# Mutating a minibinder against a Burkholderiaceae inner-membrane translocator

The target is an inner-membrane translocator from Burkholderiaceae.

Target sequence: MGLSRSQSENRDLLYYERFLANQRERARGLISEELIEEHRRQPLGKQSDALARLAFILSNGPHAGKYAIRVIEPFKAYQIITLSGQRGVAPKTVDQKIYASPDEAYHATFLRRIVDLKL

Starting binder sequence: MSEEEIDEALEELLRDIRRELRNALRNGEEIDREVLDRISREMIARYPIFSRLIEYLMDDILDIAEELDGRNMYFAFNFAFNLR

This is the structural model for those sequences.
């Protein structure tokens, strides 16, 4: 019994979705207090191989709901947003928090991606 | 191809796309249709078995770039794709 016609026409998209699921499972095994603390110290700095792999996996995923950082005031004020994934629909802010530096915003977003992965 | 070989090729594809995006941004280019068409052609040449996925990803990246504020694209786009 073959796949549905729409699924067979998008075979490589099916491989991609399976790949993302496998990568997310691998990332769950990589999370540790040590890697979280490494990221906290230098969110934009050089990363160990383990942290770099975790960050790569966490960044993969669909447009809708993808985290990004909005610059309110350069060097002074940043917001975490989620992308809508739809033309003509603006991004949403995730909450009312304003981060005083890009480092703080990057780290906060990393933590959000970890929380989302565990759900 | 085995499932493992497919996954390895997919990871390489994603890393190659990120490299090309990072290079474009570092060269001062806007991530627009022209840039993404160039990247698409290069990736399809390297990974012909993923041609539909590559087209999907390029359209998705274009939609992301269009959703982001142009002035803020550098930081927002780098973060969204972990380009650094």
């Amino acid at each position: 019994m073959g796949l549905s016609r729409s699924q067979s026409e998008n075979r490589d998209l099916l491989y991609y979705e399976r790949f993302l699921a496998n990568q997310r499972e691998r990332a769950r095994g990589l999370i540790s207090e040590e890697l979280i603390e490494e990221h906290r110290r230098q969110p934009l700095g050089k990363q160990s191989d383990a942290l770099a792999r975790l960050a790569f996996i966490l960044s993969n995923g669909p447009h809708a709901g993808k985290y990004a950082i909005r610059v309110i005031e350069p060097f002074k004020a940043y917001q975490i947003i989620t992308l809508s994934g739809q033309r003509g629909v603006a991004p949403k802010t995730v909450d009312q928090k304003i981060y005083a530096s890009p480092d703080e915003a990057y780290h906060a977003t990393f933590l959000r991606r970890i929380v989302d992965l565990k759900l | 191809m085995s499932e493992e070989e497919i996954d390895e090729a997919l990871e390489e594809l994603l890393r190659d796309i990120r490299r090309e995006l990072r290079n474009a941004l570092r060269n001062g280019e806007e991530i627009d249709r022209e840039v993404l068409d160039r990247i698409s052609r290069e990736m399809i040449a390297r990974y012909p078995i993923f041609s539909r996925l590559i087209e999907y990803l390029m359209d998705d990246i274009l939609d992301i770039a269009e959703e982001l504020d142009g002035r803020n694209m550098y930081f927002a786009f780098n973060f969204a794709f972990n380009l650094r």

All structures and outcomes below are predictions from a structural model, plausible but untested by experiment.

## Step 1: E11M and R18E

The binder is changed by E11M and R18E, and predicted binding is impaired. In helix 1, Met11 still lies against target Phe19 and Phe56 but cannot replace the salt bridge to Arg53. Binder Glu18 loses arginine's hydrogen bonds to target Ser59 and Asn60. Either polar loss could be responsible. The starting design remains the incumbent.

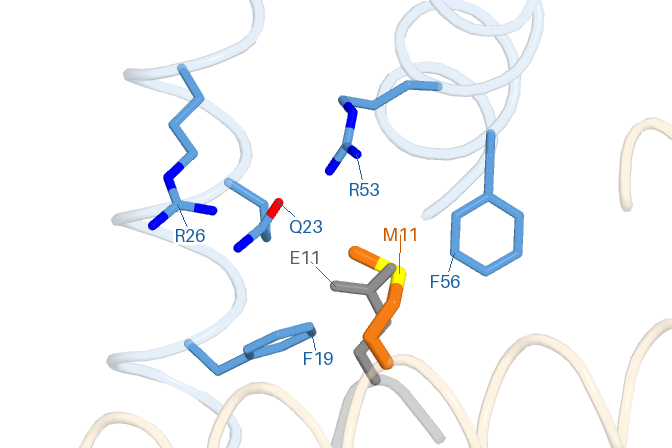
E11M is shown with the old side chain gray, the new one orange, and target residues including Phe19, Arg53 and Phe56 blue. The close-ups each come from a single predicted structure, whose polar contacts are dashed; the discussion ignores those that don't recur across predictions.

## Step 2: D63S and N78I

When D63S and N78I are introduced, the modelled complex is about as tight as before. Ser63 in binder helix 3 gives up a salt bridge to target Arg87, while Ile78 in helix 4 finds no lasting partner. The bridge appears dispensable, and neither mutation is kept.

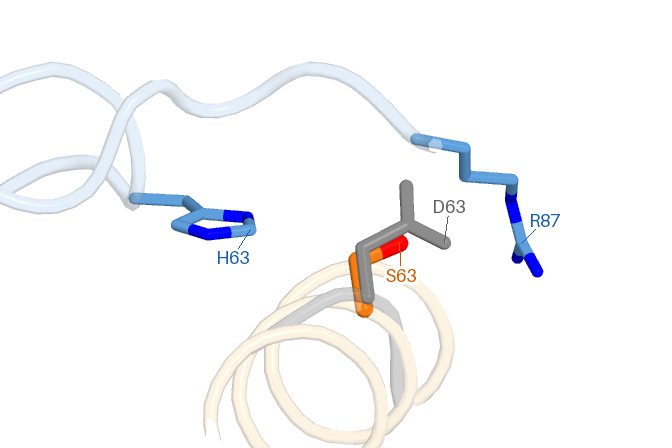
D63S is shown with target His63 and Arg87.

## Step 3: D7R and L14F

Should D7R and L14F be adopted, the target is expected to be held far more weakly. The variant cannot be placed reliably, so explanations rest on the incumbent. There, binder Asp7 pairs with target Arg18, which an arginine could repel. Binder Leu14 nestles among target Tyr16, Phe19 and Phe56, where a ring may be too bulky. Both helix 1 mutations are discarded.

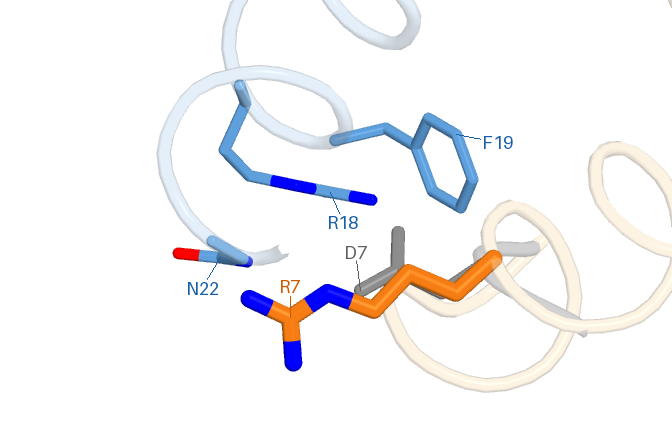
D7R, with the variant laid onto the incumbent's pose, is shown beside target Arg18, Phe19 and Asn22.

## Step 4: L14K and F79Y

The binder receives L14K and F79Y, and a large predicted impairment follows. No dependable binding geometry emerges. Binder Lys14 would put a charge into the target's aromatic cluster, probably at a high cost in lost hydration. In binder helix 4, Tyr79 adds a hydroxyl where phenylalanine lay against target Ile69 and Tyr106. The incumbent stands.

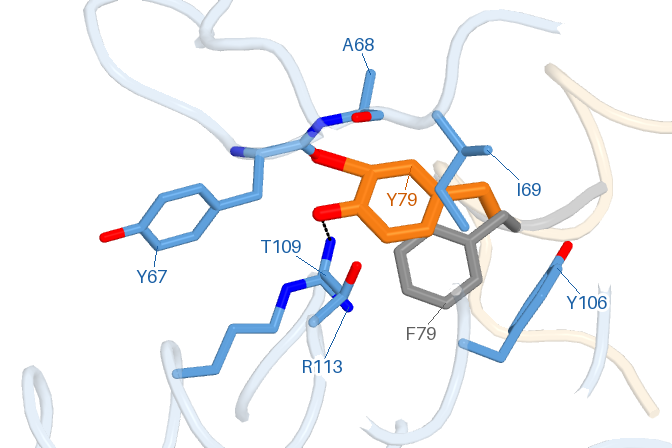
F79Y is shown with target residues including Ile69, Tyr106 and Arg113.

## Step 5: R18Q and L53A

With R18Q and L53A in place, the complex is predicted to be essentially no different in strength. Binder Gln18 still touches target Phe56 but lacks arginine's hydrogen bonds. In helix 3, Ala53 loses target Tyr16 yet keeps its backbone hydrogen bond to Asp12, which needs no long side chain. The pair is tolerated but not retained.

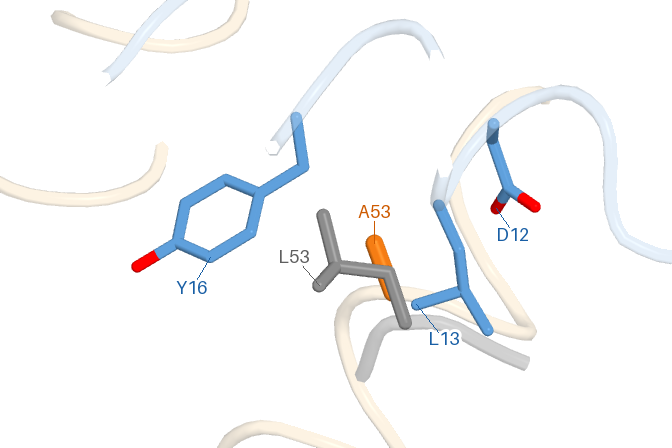
L53A is shown with target Asp12, Leu13 and Tyr16.

## Step 6: L14Q and L53Q

If L14Q and L53Q are adopted, the computed hold on the target is far weaker, so both are dropped. Polar amides replace leucines that met target Tyr16, and the variant has no reliable placement. Every variant altering binder Leu14 has fared very badly, suggesting a need for its shape and hydrophobicity, although it has never been changed alone.

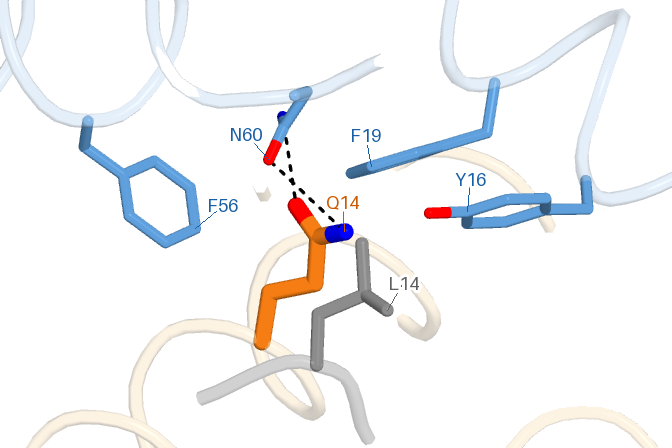
L14Q is shown with target Tyr16, Phe19, Phe56 and Asn60.

## Step 7: F79Y and N82M

The binder is changed by F79Y and N82M, with no net effect on predicted binding. Tyr79 loses phenylalanine's contacts, and Met82 in the tail only grazes the target. Helix 4 engages differently, with binder Tyr74 meeting target Arg70 and Val71. Tolerance of F79Y here points toward L14K as the main problem in step 4. The incumbent is unchanged.

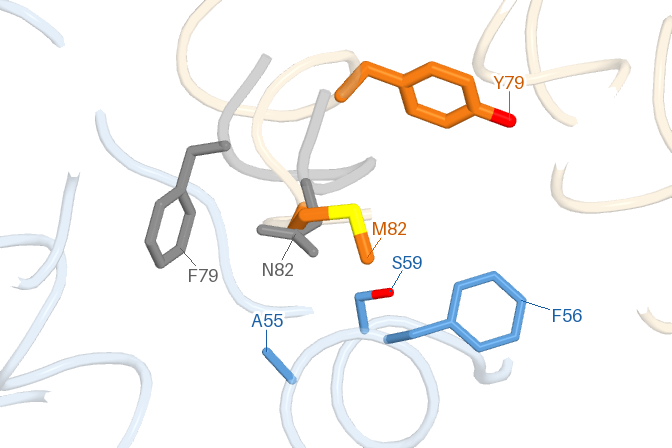
F79Y and N82M are shown with target Ala55, Phe56 and Ser59, the old binder laid onto the new pose.

## Step 8: R18K and F79S

When R18K and F79S are introduced, the modelled complex is tighter. Binder Lys18 preserves the contact with target Phe56 and the hydrogen bonds to Ser59 and Asn60. Binder Ser79 hydrogen-bonds to the backbone of target Ile69, while its own backbone bonds to Tyr106 and Arg113. Binder Phe75 also gains target Tyr106. A small polar residue may let helix 4 seat better, though neither mutation is isolated. Both enter the new incumbent.

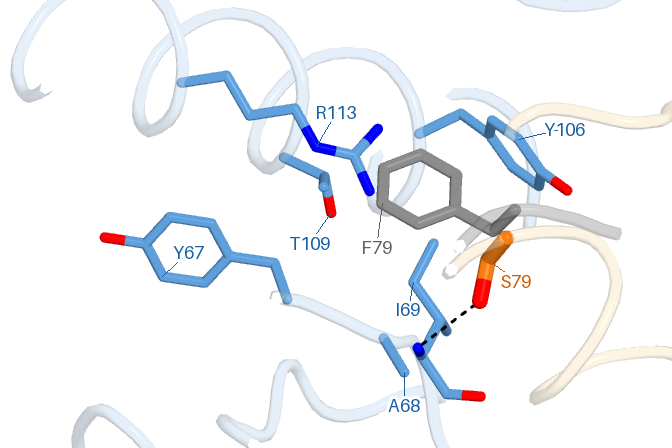
F79S is shown with target residues including Ile69, Tyr106 and Arg113.

## Step 9: R52S and F81Q

Should R52S and F81Q be adopted, the target is expected to be held about equally tightly. In binder helix 3, Ser52 removes a positive charge near target Arg5 and hydrogen-bonds to Ser8. Binder position 81 stays marginal, and Lys18 loses its hydrogen bonds, perhaps offsetting any gain. Neither mutation is carried forward.

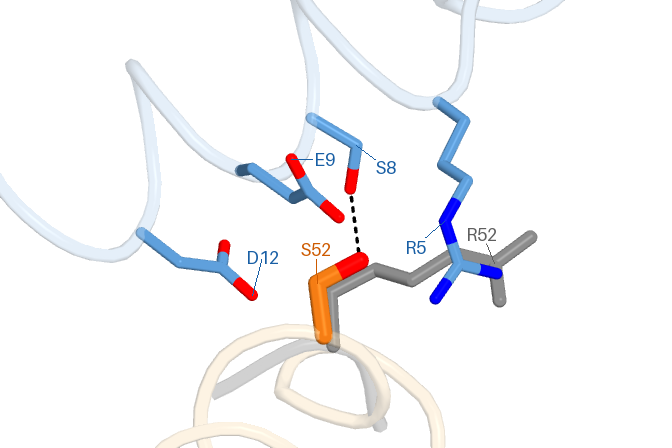
R52S is shown with target Arg5, Ser8, Glu9 and Asp12.

## Step 10: I6V and L68F

The binder takes I6V and L68F, and predicted binding shows no net change. In helix 3, Phe68 reaches beyond target Leu83 to Ile81 and Pro91, but the shorter Val6 in helix 1 loses target Tyr15. The packing gained and lost may cancel, and the incumbent stays.

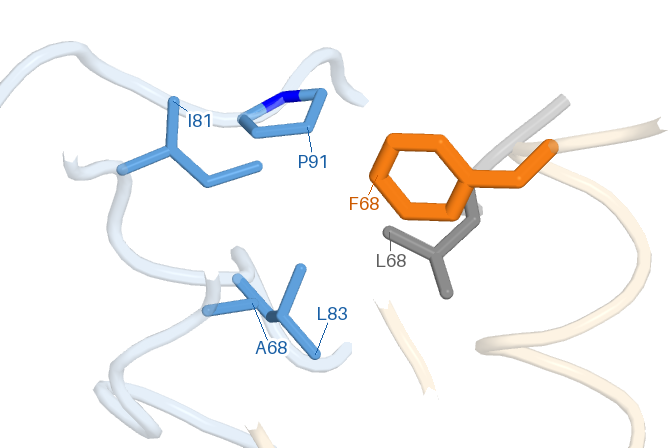
L68F is shown with target Ala68, Ile81, Leu83 and Pro91.

## Step 11: A80E and R84A

Once A80E and R84A are introduced, the computed complex is weaker. Glu80 in binder helix 4 forms a salt bridge with target Lys66 but loses a backbone hydrogen bond to Arg113. At the binder's terminus, Ala84 cannot reproduce arginine's bonds to the backbone of target Leu44 and Gly45. These losses seem to outweigh the new bridge, and the pair is rejected.

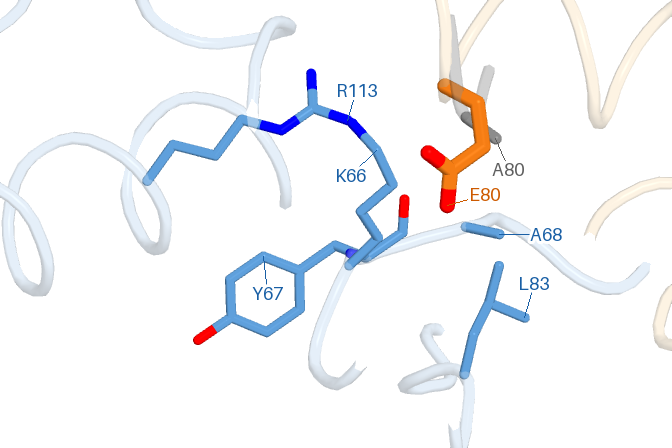
A80E is shown with target residues including Lys66 and Arg113.

## Step 12: E11N and F50V

Adopting E11N and F50V is predicted to loosen the hold on the target greatly. No trustworthy complex is available to inspect. Binder Asn11 is neutral and shorter than glutamate, so it may forfeit both the bridge to target Arg53 and the aromatic contacts that methionine kept in step 1. Phe50, in a binder loop, hardly meets the target, but shrinking it could disturb the fold. Neither mutation is kept.

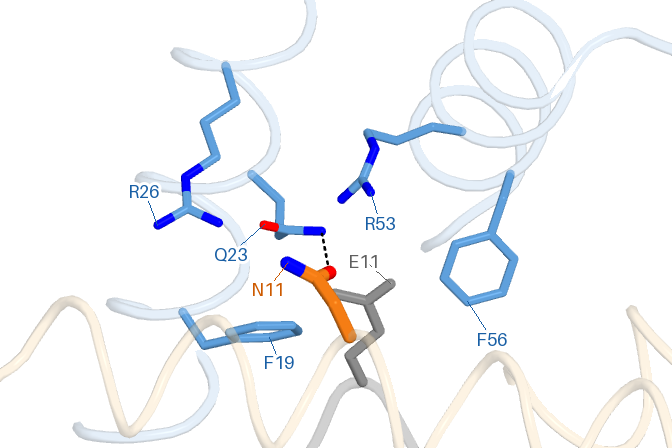
E11N is shown with target residues including Phe19, Arg53 and Phe56.

## Step 13: A80L and N82L

The binder is changed by A80L and N82L, and modelled binding is much the same. Leu80 contacts target His63, Lys66 and Leu83, and Leu82 settles against target Ala55 and Ser59. Hydrogen bonds to target Arg113 and Asn22 disappear, however, possibly balancing the added packing. The incumbent remains.

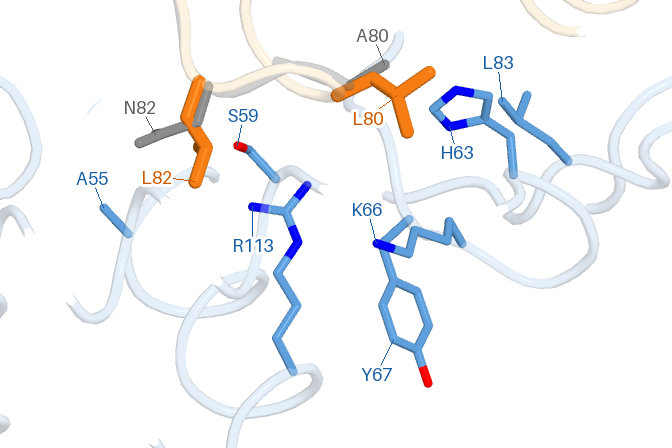
A80L and N82L are shown with target residues including Ala55, Ser59, Lys66 and Leu83.

## Step 14: E3R and R15F

When E3R and R15F are introduced, the predicted complex is about equally tight. In binder helix 1, Arg3 turns a salt bridge with target Arg18 into a meeting of like charges. Binder Phe15 removes just such a pairing with target Arg53 while still touching Phe56. The electrostatic changes may cancel, and both mutations are set aside.

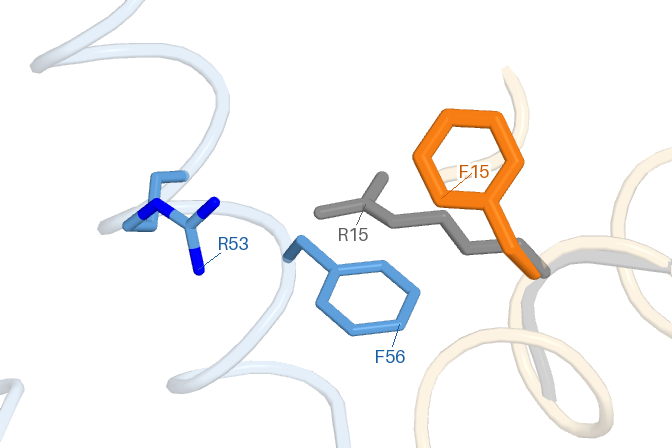
R15F is shown with target Arg53 and Phe56.

## Step 15: E3Y and E67D

Should E3Y and E67D be adopted, the expected grip on the target is about the same. Binder Tyr3 loses the salt bridge but rests against target Tyr15 and Arg18. In helix 3, the shorter Asp67 loses glutamate's hydrogen bonds to target His63, Ser84 and Gly85, while binder Asp60 picks up His63. The contacts do not fully explain why so little changes. The incumbent stands.

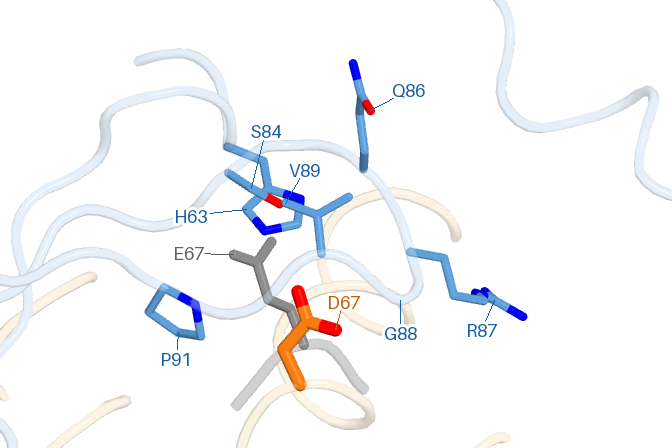
E67D is shown with target residues including His63, Ser84 and Val89.

## Step 16: L10I and R52H

The binder receives L10I and R52H, and predicted binding is enhanced. In helix 1, Ile10 keeps target Tyr15 and Phe19 and adds Tyr16. Binder His52, probably mostly neutral, hydrogen-bonds to target Arg5 and Ser8, where arginine had faced a like charge. Binder Glu55 also gains a salt bridge to Arg5. Charge relief alone may not suffice, since the Ser52 variant brought no gain, and the credit cannot be divided. Both mutations join the incumbent.

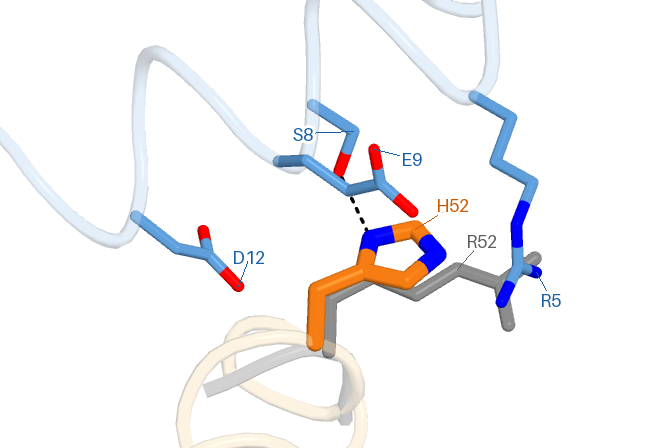
R52H is shown with target Arg5, Ser8, Glu9 and Asp12.

## Step 17: D60E and R84N

With D60E and R84N introduced, the computed complex is scarcely different in strength. The longer Glu60 in binder helix 3 reaches target Pro62 and bonds to the backbone of His63. Binder Asn84 lets go of the target loop around Leu44 and Gly45. One attachment seems to replace another, and neither mutation is retained.

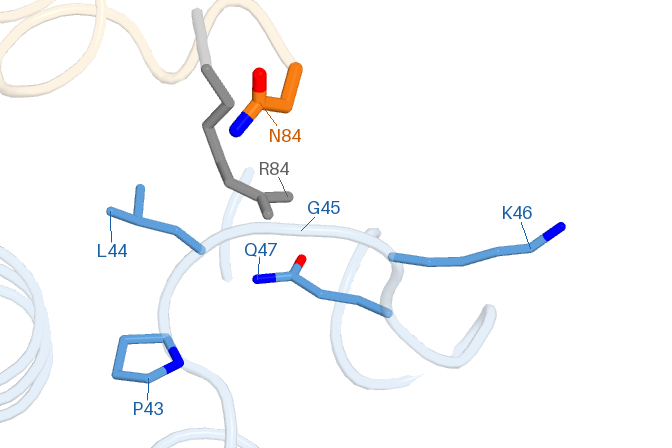
R84N is shown with the target loop from Pro43 to Gln47.

## Step 18: S51T and R71P

If S51T and R71P are adopted, the target is predicted to be held about as tightly. Binder position 51, in helix 3, only brushes target Asp12 with either side chain, and loop position 71 has no persistent partner before or after. Their peripheral location probably explains the result, and the incumbent is kept.

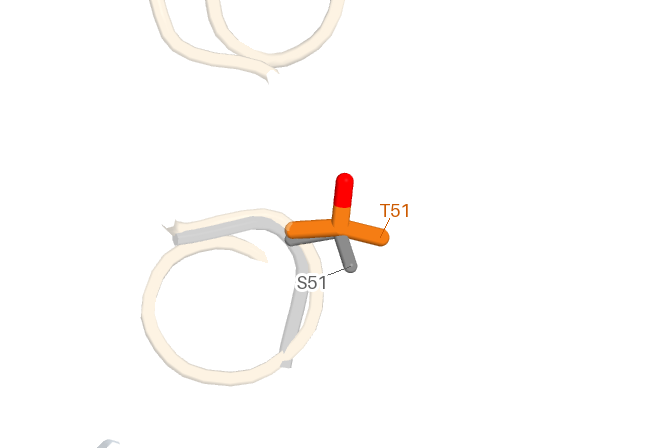
S51T is shown, with no target residue near enough to draw.

## The resulting design

The best design carries L10I, R18K, R52H and F79S. It is predicted to bind more tightly than the start, and its interface is modelled with confidence.

Final binder sequence: MSEEEIDEAIEELLRDIKRELRNALRNGEEIDREVLDRISREMIARYPIFSHLIEYLMDDILDIAEELDGRNMYFAFNSAFNLR

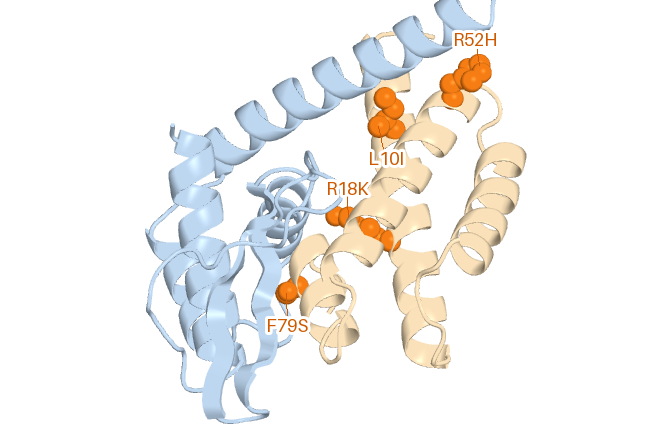
The whole final complex is shown with the target pale blue, the binder pale orange, and side chains that differ from the start as orange spheres.

## What this target wants from a binder

The predictions favor a helix that presents aliphatic side chains to target Tyr15, Tyr16, Phe19 and Phe56. Binder Leu14 appears central, supported by Ile10. At the rim, long side chains combine packing with polar bonds: binder Glu11 pairs with target Arg53, and binder Lys18 reaches target Ser59 and Asn60, although those hydrogen bonds seem expendable.

Near target Arg5, the favored design offers a hydrogen-bonding His52 and an acidic Glu55. In helix 4, it places small residues, Ser79 and Ala80, whose backbones bond to target Arg113, while binder Phe75 covers target Ile69 and Tyr106. Binder Arg84 ties down the tail, but like Asp63 and Glu67 it can be replaced in some combinations without predicted loss.

Because the mutations come in pairs, these preferences are inferences. The predictions give no net reward for the extra hydrophobic bulk tried at binder positions 68, 80 and 82. They argue against combining Glu80 with Ala84, removing the acid at position 11 or reversing the charge at position 7, and most consistently against a charged, polar or aromatic replacement for Leu14.